# An antibody Fv against the mycothiol acetyltransferase of Nocardia farcinica

A glutamate near the start of a target helix is the most distinctive residue of this site, ringed by tyrosines from the antibody's heavy chain and histidines from its light chain. The target is the N-acetyltransferase domain of mycothiol acetyltransferase from Nocardia farcinica. All structures here are predictions, and every effect on binding is computed from them rather than measured.

Target sequence: ITVRWTQRLDGETADAVRELLAAASAADGVAPVSEQAVLSLGEPGAARHLLAEHDGELAGYANLVPAHGDHPAMAEAAVAPARRGRGIGTALVREALAAGGADARVWAHGDRPAAKAVAARLGLRTARELWQMRRSLA

Starting Fv: VH: QVQLQESGPGLVKPSETLSLTCTVSGFSVSSGGWHWVRQAPGKGLEWLGVIYGPTVTSYNTPFTSRLTISVDTSKNQFSLKLSSVTAADTAVYYCARFPYLGKYHWGQGTLVTVSS VL: EIVLTQSPDFQSVTPKEKVTITCRASQSVDTSLHWYQQKPDQSPKLLIKHGSTLESGIPSRFSGSGSGTDFTLTINSLEAEDAATYYCQQHFSLPYTFGQGTKLEIK

This is the structural model for those sequences.
Amino acid sequence: ITVRWTQRLDGETADAVRELLAAASAADGVAPVSEQAVLSLGEPGAARHLLAEHDGELAGYANLVPAHGDHPAMAEAAVAPARRGRGIGTALVREALAAGGADARVWAHGDRPAAKAVAARLGLRTARELWQMRRSLA
Amino acid sequence: QVQLQESGPGLVKPSETLSLTCTVSGFSVSSGGWHWVRQAPGKGLEWLGVIYGPTVTSYNTPFTSRLTISVDTSKNQFSLKLSSVTAADTAVYYCARFPYLGKYHWGQGTLVTVSS
Amino acid sequence: EIVLTQSPDFQSVTPKEKVTITCRASQSVDTSLHWYQQKPDQSPKLLIKHGSTLESGIPSRFSGSGSGTDFTLTINSLEAEDAATYYCQQHFSLPYTFGQGTKLEIK
């Protein structure tokens, strides 16, 4: 499993992310990331993109919007349904929280059992009924 | 190996709906991004749109009101429907896959003529 | 929409000559520009990815260069089988677009 950050995506990489997100949406019955995260795939902006690759294919994706004003850094992550249960989600969330800083938060839109498992492994608390996870600062 | 093959009627009357199907072998249609491209006789290539997985689409601007791309997972196929066609829609239609890694795949193309 | 303009539209060339085709983008596509060869009644065949990466199975006489807005396809020693129409394609942002094509013929 290889993870890397990028500020920009080329068309094939953006398409691979769109493919992953569409498969996750179909499997989970909900959008795996916000509409703003999807739009950021095609437009330069503040968002940073974290890519997880396994066996030469995209296996996971995370979007990070850095902290700005009073808003903490916000991350959203998805794992390809066929690649779940292999620690990819944990690796994505760990990297996103490290880059986002002490108050960074992660949204878990779907795949709730996996989101709970990642939160438990990383010592994160569920902050709201929207399945938000935030790094423990205690 | 991924293989793509277009099928459908070669003649469509003006104002009717052009309907084509692409049969995919060697890869699941539910897990990929699937593109349609066309080429009018003697003209260049024109990208029409894409479907990601079973439901997420993006269409080229001139076609947003007339184009529908859809997936049939039970047959491992994706389809194009273009409504209200005119003679300007006469073209060879290609289905294609442009993967993140590996080779690009194009169908052989199928000519659709719009004529009375 | 990113418009790609190729030059020339048409070129008649002698075998073994060096041929250069250009593609100019209306805005930067970084390195997300590809080159295709198309022969009559055939689907497009990918030659070069990302401005300069030669696709597997493509003869080494083909090469590509450029980034941003200006890209070049070069055939260093033209062979008769290279008579075809050549297209550039940007795969940087939706909607994806193609150049108008450059037709090469053999003298």

Numbering runs sequentially along each chain and follows no antibody scheme. Binder residues are marked heavy or light. The ringed glutamate is target E12, and its helix continues through D15, R18, E19 and A22. Each mutant is compared with the current lead, initially the starting Fv.

## The rim around target A22 and R18

Heavy V56M changes a CDR-H2 valine that rests against target A22. The predicted binding call is no real change, so the valine stays. Methionine reaches target R18 and V38 as well as A22, while heavy S31 meets target A23 and heavy L101 leaves target G56. The extra reach seems to bring no net benefit.

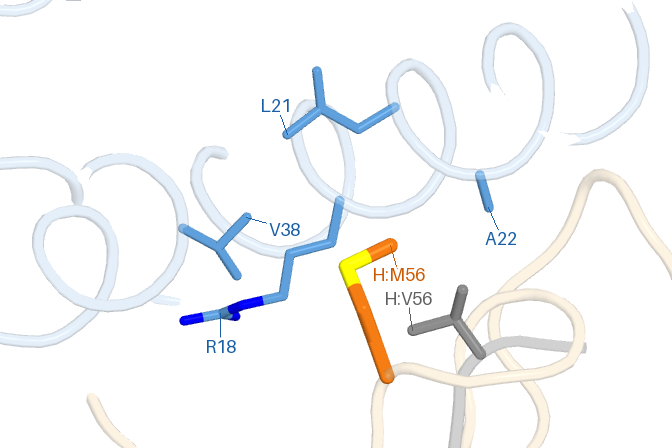
Heavy V56M, with the old side chain in gray, the new one in orange and target R18, L21, A22 and V38 in blue. The close-ups each come from a single predicted structure, whose polar contacts are dashed; the text follows the consensus of the predictions, so the two can differ.

Light L94A shortens a CDR-L3 leucine that only grazes target R18. If tested, this mutant should come out far behind the current lead. The model finds no reliable placement for it. So faint a contact does not explain the loss, though a longer side chain may help support the neighboring loops.

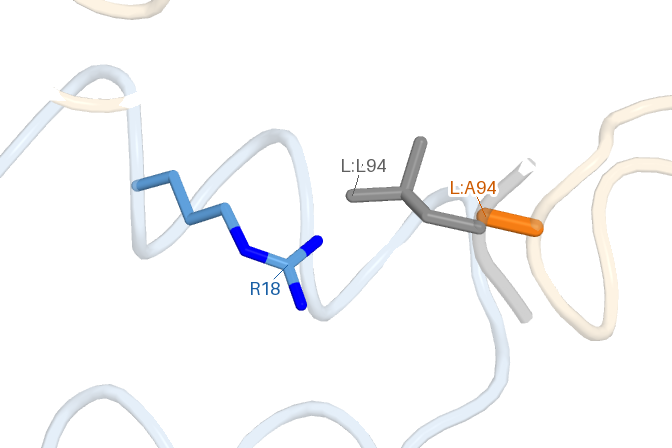
Light L94A beside target R18.

## Polar contacts with target R8, E12 and D15

Light D30L replaces a CDR-L1 aspartate that forms a salt bridge with target R8. Judged against the current lead, it confers greatly diminished binding in the prediction. The bound arrangement becomes too uncertain to read new contacts from. Leucine cannot pair with arginine's positive charge, which is the likely cause.

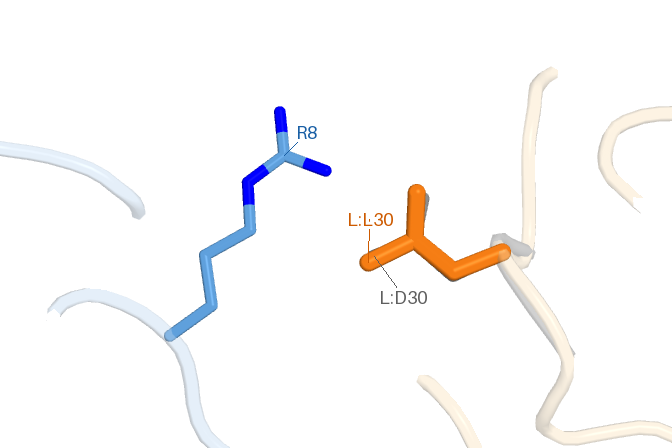
Light D30L near target R8, with the mutant laid onto the earlier design's pose.

Heavy Y100H alters a CDR-H3 tyrosine that lies against target E12, T13, A16 and E53 and hydrogen bonds to R4 and E53. This change is expected to weaken the complex severely. No dependable pose emerges. Histidine is shorter and more polar, and probably cannot cover the same stretch of helix.

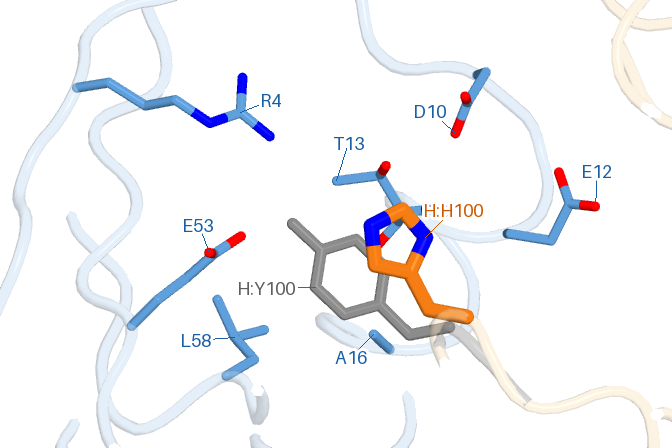
Heavy Y100H laid onto the earlier design's pose, among target residues including R4, E12, T13, A16 and E53.

Light Y96L removes a CDR-L3 tyrosine that both touches target D15 and hydrogen bonds to it. Carrying this change, the binder is predicted to be badly impaired relative to the current lead. Its position on the target is left in doubt. Leucine has neither the flat ring nor the hydroxyl, and either loss could be responsible.

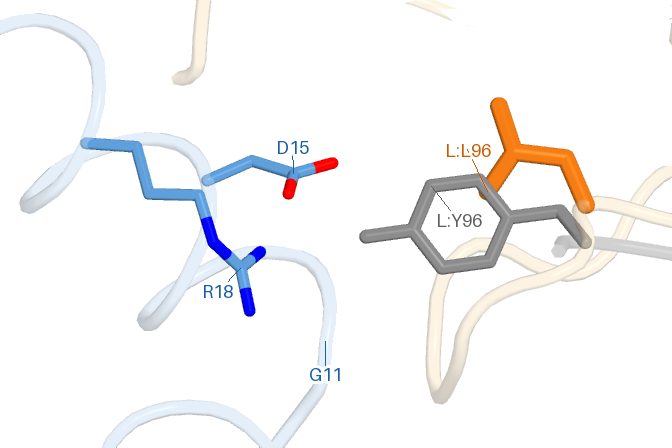
Light Y96L with target G11, D15 and R18.

Heavy Y52E changes a CDR-H2 tyrosine that lies across target D15, R18 and E19, with a hydrogen bond to D15. Following this change, modelled binding is sharply reduced. The complex cannot be placed with confidence. Glutamate gives up the ring's broad surface and would bring a negative charge close to two target carboxylates, which probably repel it.

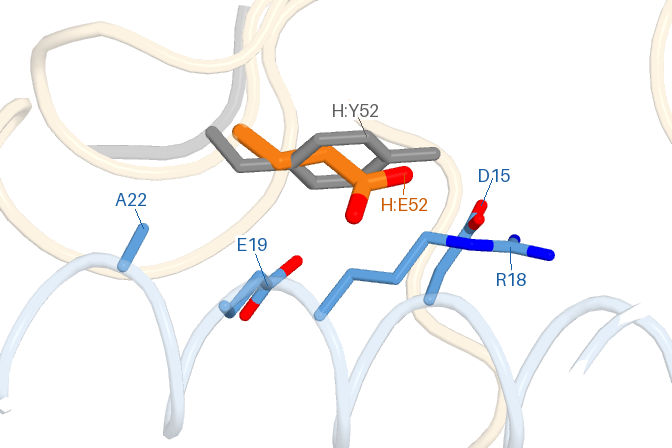
Heavy Y52E laid onto the earlier design's pose, with target D15, R18, E19 and A22.

Light H50N replaces a CDR-L2 histidine that hydrogen bonds to target E12. The computed binding call is a large loss. There is no trustworthy pose to inspect. Asparagine can also donate a hydrogen bond, so the histidine's reach or ring shape may be what suits this spot.

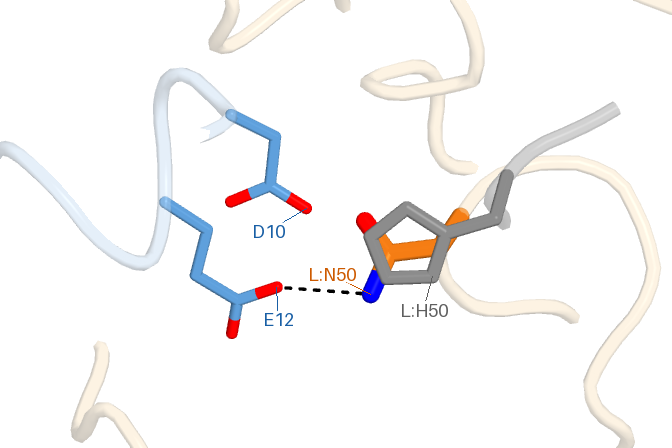
Light H50N near target D10 and E12.

## Light chain edges near target R18 and D10

Light L94Q returns to the leucine that brushes target R18. If tested, it should come out ahead of the current lead, and the change is carried forward. Glutamine makes only glancing contact with target D15 and R18, and the salt bridge from heavy R97 to target E19 disappears, so the contacts do not explain the gain. Glutamine may keep the bulk that alanine lacks while suiting the charged surroundings better than leucine.

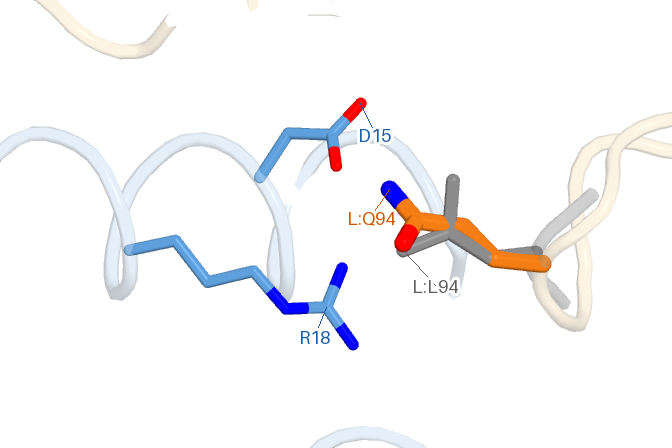
Light L94Q beside target D15 and R18.

Light S32R enlarges a CDR-L1 serine that sits just within reach of target D10 and G11. Judged against the current lead, it confers diminished predicted binding and is set aside. Arginine forms salt bridges with target D10 and E12 and a hydrogen bond to T13, and the heavy R97 bridge returns, among other gains. However, heavy V56, Y100 and Y104 lose their packing against target A22, E53 and E12, respectively. Fitting the long side chain may cost the heavy chain more than the charge pairs repay.

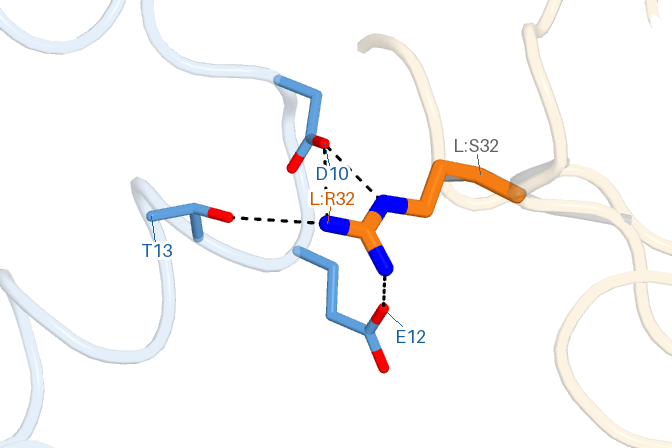
Light S32R with target D10, E12 and T13, the old binder laid onto the new pose.

## Heavy chain loops around target E19 and E57

Heavy Y52F removes the hydroxyl that bonds to target D15 from the ring spanning D15, R18 and E19. This change is expected to strengthen the complex, and it joins light L94Q in the current lead. Phenylalanine covers the same residues without the hydrogen bond. Heavy R97 regains target E19, and target E12 gains packing from heavy Y100 and a backbone bond with light H91. Heavy V56, Y100 and Y104 lose packing on target A22, E53 and E12, respectively.

The ring appears to be the useful part, and burying a hydroxyl here may cost more than its bond returns. The same packing losses occur with light S32R, so they are unlikely to explain that mutant's result on their own.

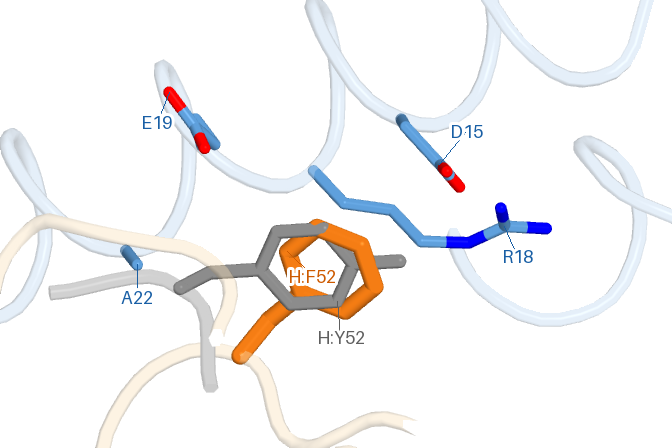
Heavy Y52F with target D15, R18, E19 and A22.

Heavy G33H adds a side chain to a CDR-H1 glycine whose backbone hydrogen bonds to target E19. Carrying it, the binder is modelled as severely impaired relative to the current lead. Histidine bonds to target E19 and E57, but the Fv shifts. Heavy F27 and R97 now reach target D55, while heavy F52 leaves target D15 and R18 and the heavy R97 salt bridge breaks. There is probably no room for histidine in the original fit.

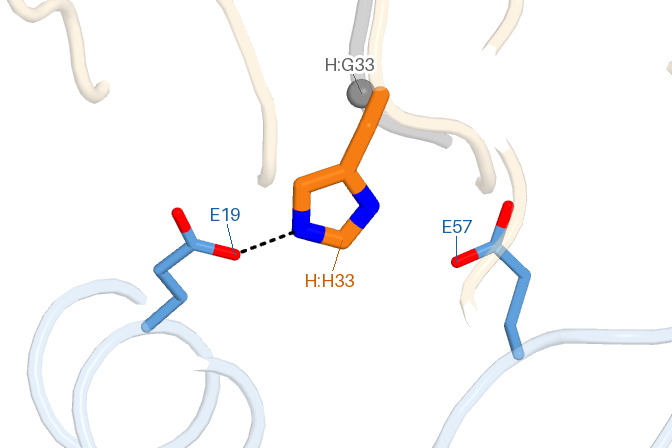
Heavy G33H with target E19 and E57, the old binder laid onto the new pose.

Heavy S31G strips the side chain from a CDR-H1 serine that rests on target A23 in the current lead. Following this change, predicted binding is essentially unaltered, and serine is retained. Glycine only skims target E19, A22 and A23, suggesting that the serine's small contact contributes little.

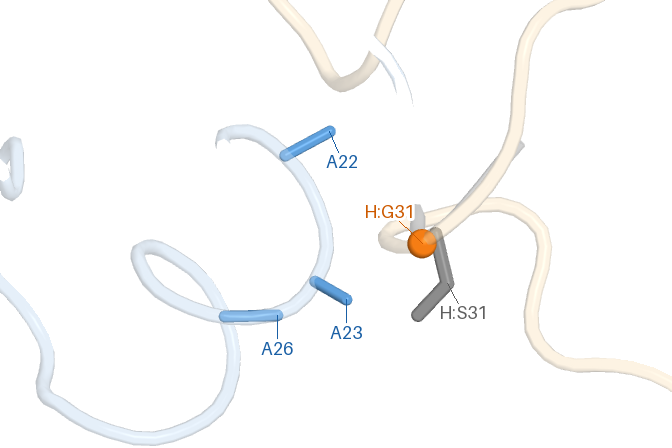
Heavy S31G near target A22, A23 and A26.

Heavy L101P changes a CDR-H3 leucine that now sits against target G56 and E57. The predicted binding call is a gain, and this mutant becomes the current lead. Proline keeps only the E57 contact, while light H50 adds packing against target E12. Because proline restricts the backbone, it may hold the loop, including neighboring heavy Y100, in a shape that fits the site.

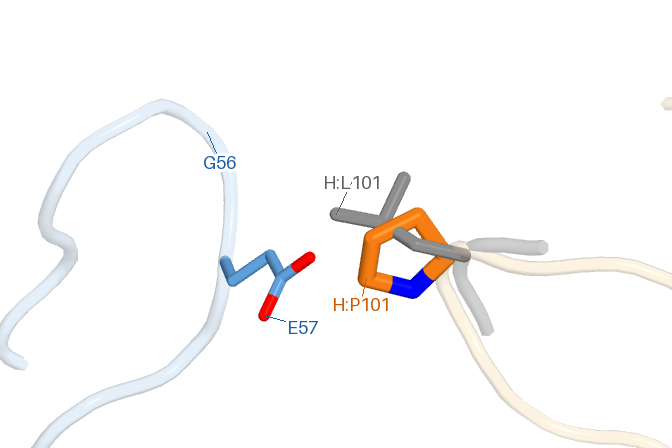
Heavy L101P beside target G56 and E57.

Heavy F52Y puts the hydroxyl back on the ring covering target D15, R18 and E19. If tested, it should fall far behind the current lead. The hydrogen bond to D15 returns, but heavy Y100 loses its packing on target A16, as does light Y96 on target G11. Satisfying the hydroxyl may pull other rings slightly out of place. The predictions thus prefer phenylalanine both with and without heavy P101.

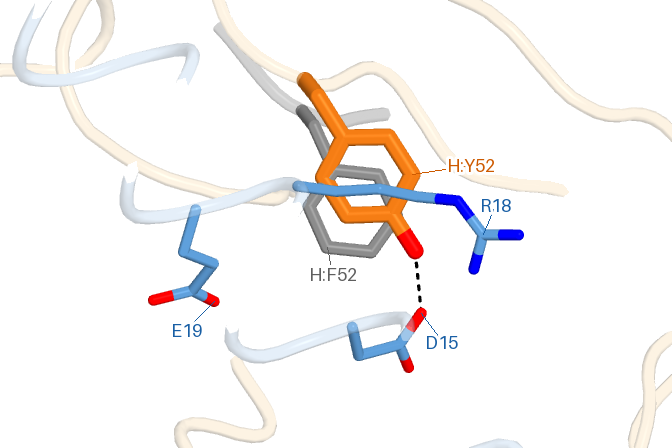
Heavy F52Y with target D15, R18 and E19.

## The light chain at the start of the helix

Light S32N changes the CDR-L1 serine, which in the current lead hydrogen bonds to target D10. Judged against that lead, it confers no appreciable change in computed binding, so serine stays. Asparagine bonds to both target D10 and E12, but light H34 loses its own bond to E12. One donor seems simply to replace another.

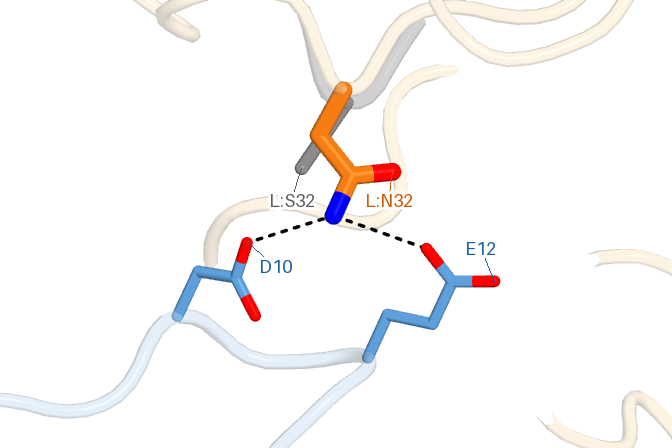
Light S32N beside target D10 and E12.

Light H91L replaces a CDR-L3 histidine that presses against target E12, shares a backbone hydrogen bond with it and also bonds to target D15. This change is expected to weaken the complex greatly. The Fv adopts a different pose, with leucine scarcely reaching target D15 and R18. A nonpolar side chain cannot bond to the aspartate, and the histidine probably helps set the loop's position on the helix.

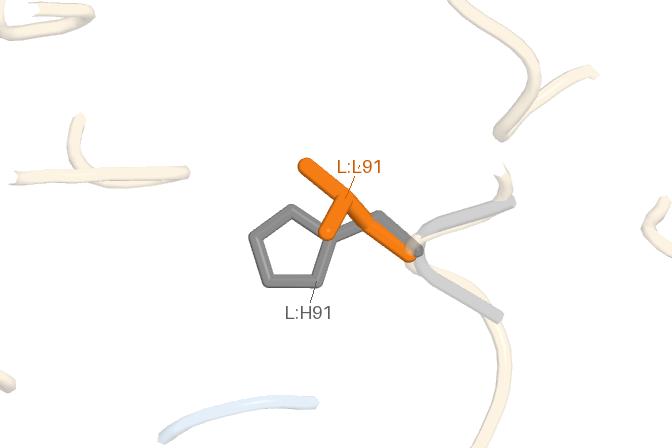
Light H91L, with the old binder laid onto the new pose and no target residue close enough to draw.

## The interface as a whole

The best design overall carries light L94Q + heavy Y52F + heavy L101P. It is predicted to bind far better than the starting Fv, and its interface is modelled with confidence.

Final Fv: VH: QVQLQESGPGLVKPSETLSLTCTVSGFSVSSGGWHWVRQAPGKGLEWLGVIFGPTVTSYNTPFTSRLTISVDTSKNQFSLKLSSVTAADTAVYYCARFPYPGKYHWGQGTLVTVSS VL: EIVLTQSPDFQSVTPKEKVTITCRASQSVDTSLHWYQQKPDQSPKLLIKHGSTLESGIPSRFSGSGSGTDFTLTINSLEAEDAATYYCQQHFSQPYTFGQGTKLEIK

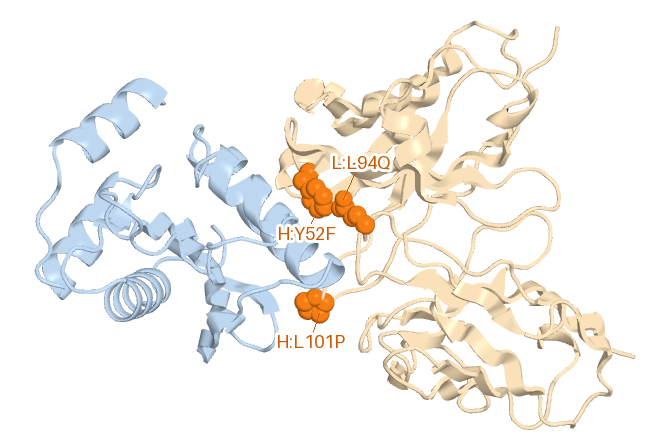
The whole final complex, with the target in pale blue, the binder in pale orange and side chains that differ from the start as orange spheres.

The predictions favor a binder that meets this acidic helix with rings and well-placed hydrogen bond donors. Target E12 takes bonds from light H34, light H50 and heavy Y104, with heavy Y100 lying alongside, while target D15 takes them from light H91 and Y96. Histidine at light 50 and 91 and tyrosine at light 96 and heavy 100 are each strongly preferred to the one replacement tried. So is aspartate at light 30, although its salt bridge to target R8 is not among the final contacts.

Farther along the helix, target E19 pairs with heavy R97 and the backbone of heavy G33. Here the models favor glycine at heavy 33 and a ring without a hydroxyl at heavy 52. At the margins they favor proline at heavy 101 and the fairly long, polar glutamine at light 94. Heavy 31, heavy 56 and light 32 tolerate modest changes.

The predictions argue against an acid at heavy 52, bulk at heavy 33, arginine at light 32 and trimming light 94 to alanine. They also give no reason to add hydrogen bonds or salt bridges for their own sake, since on this surface a new polar contact tends to displace contacts that are already there.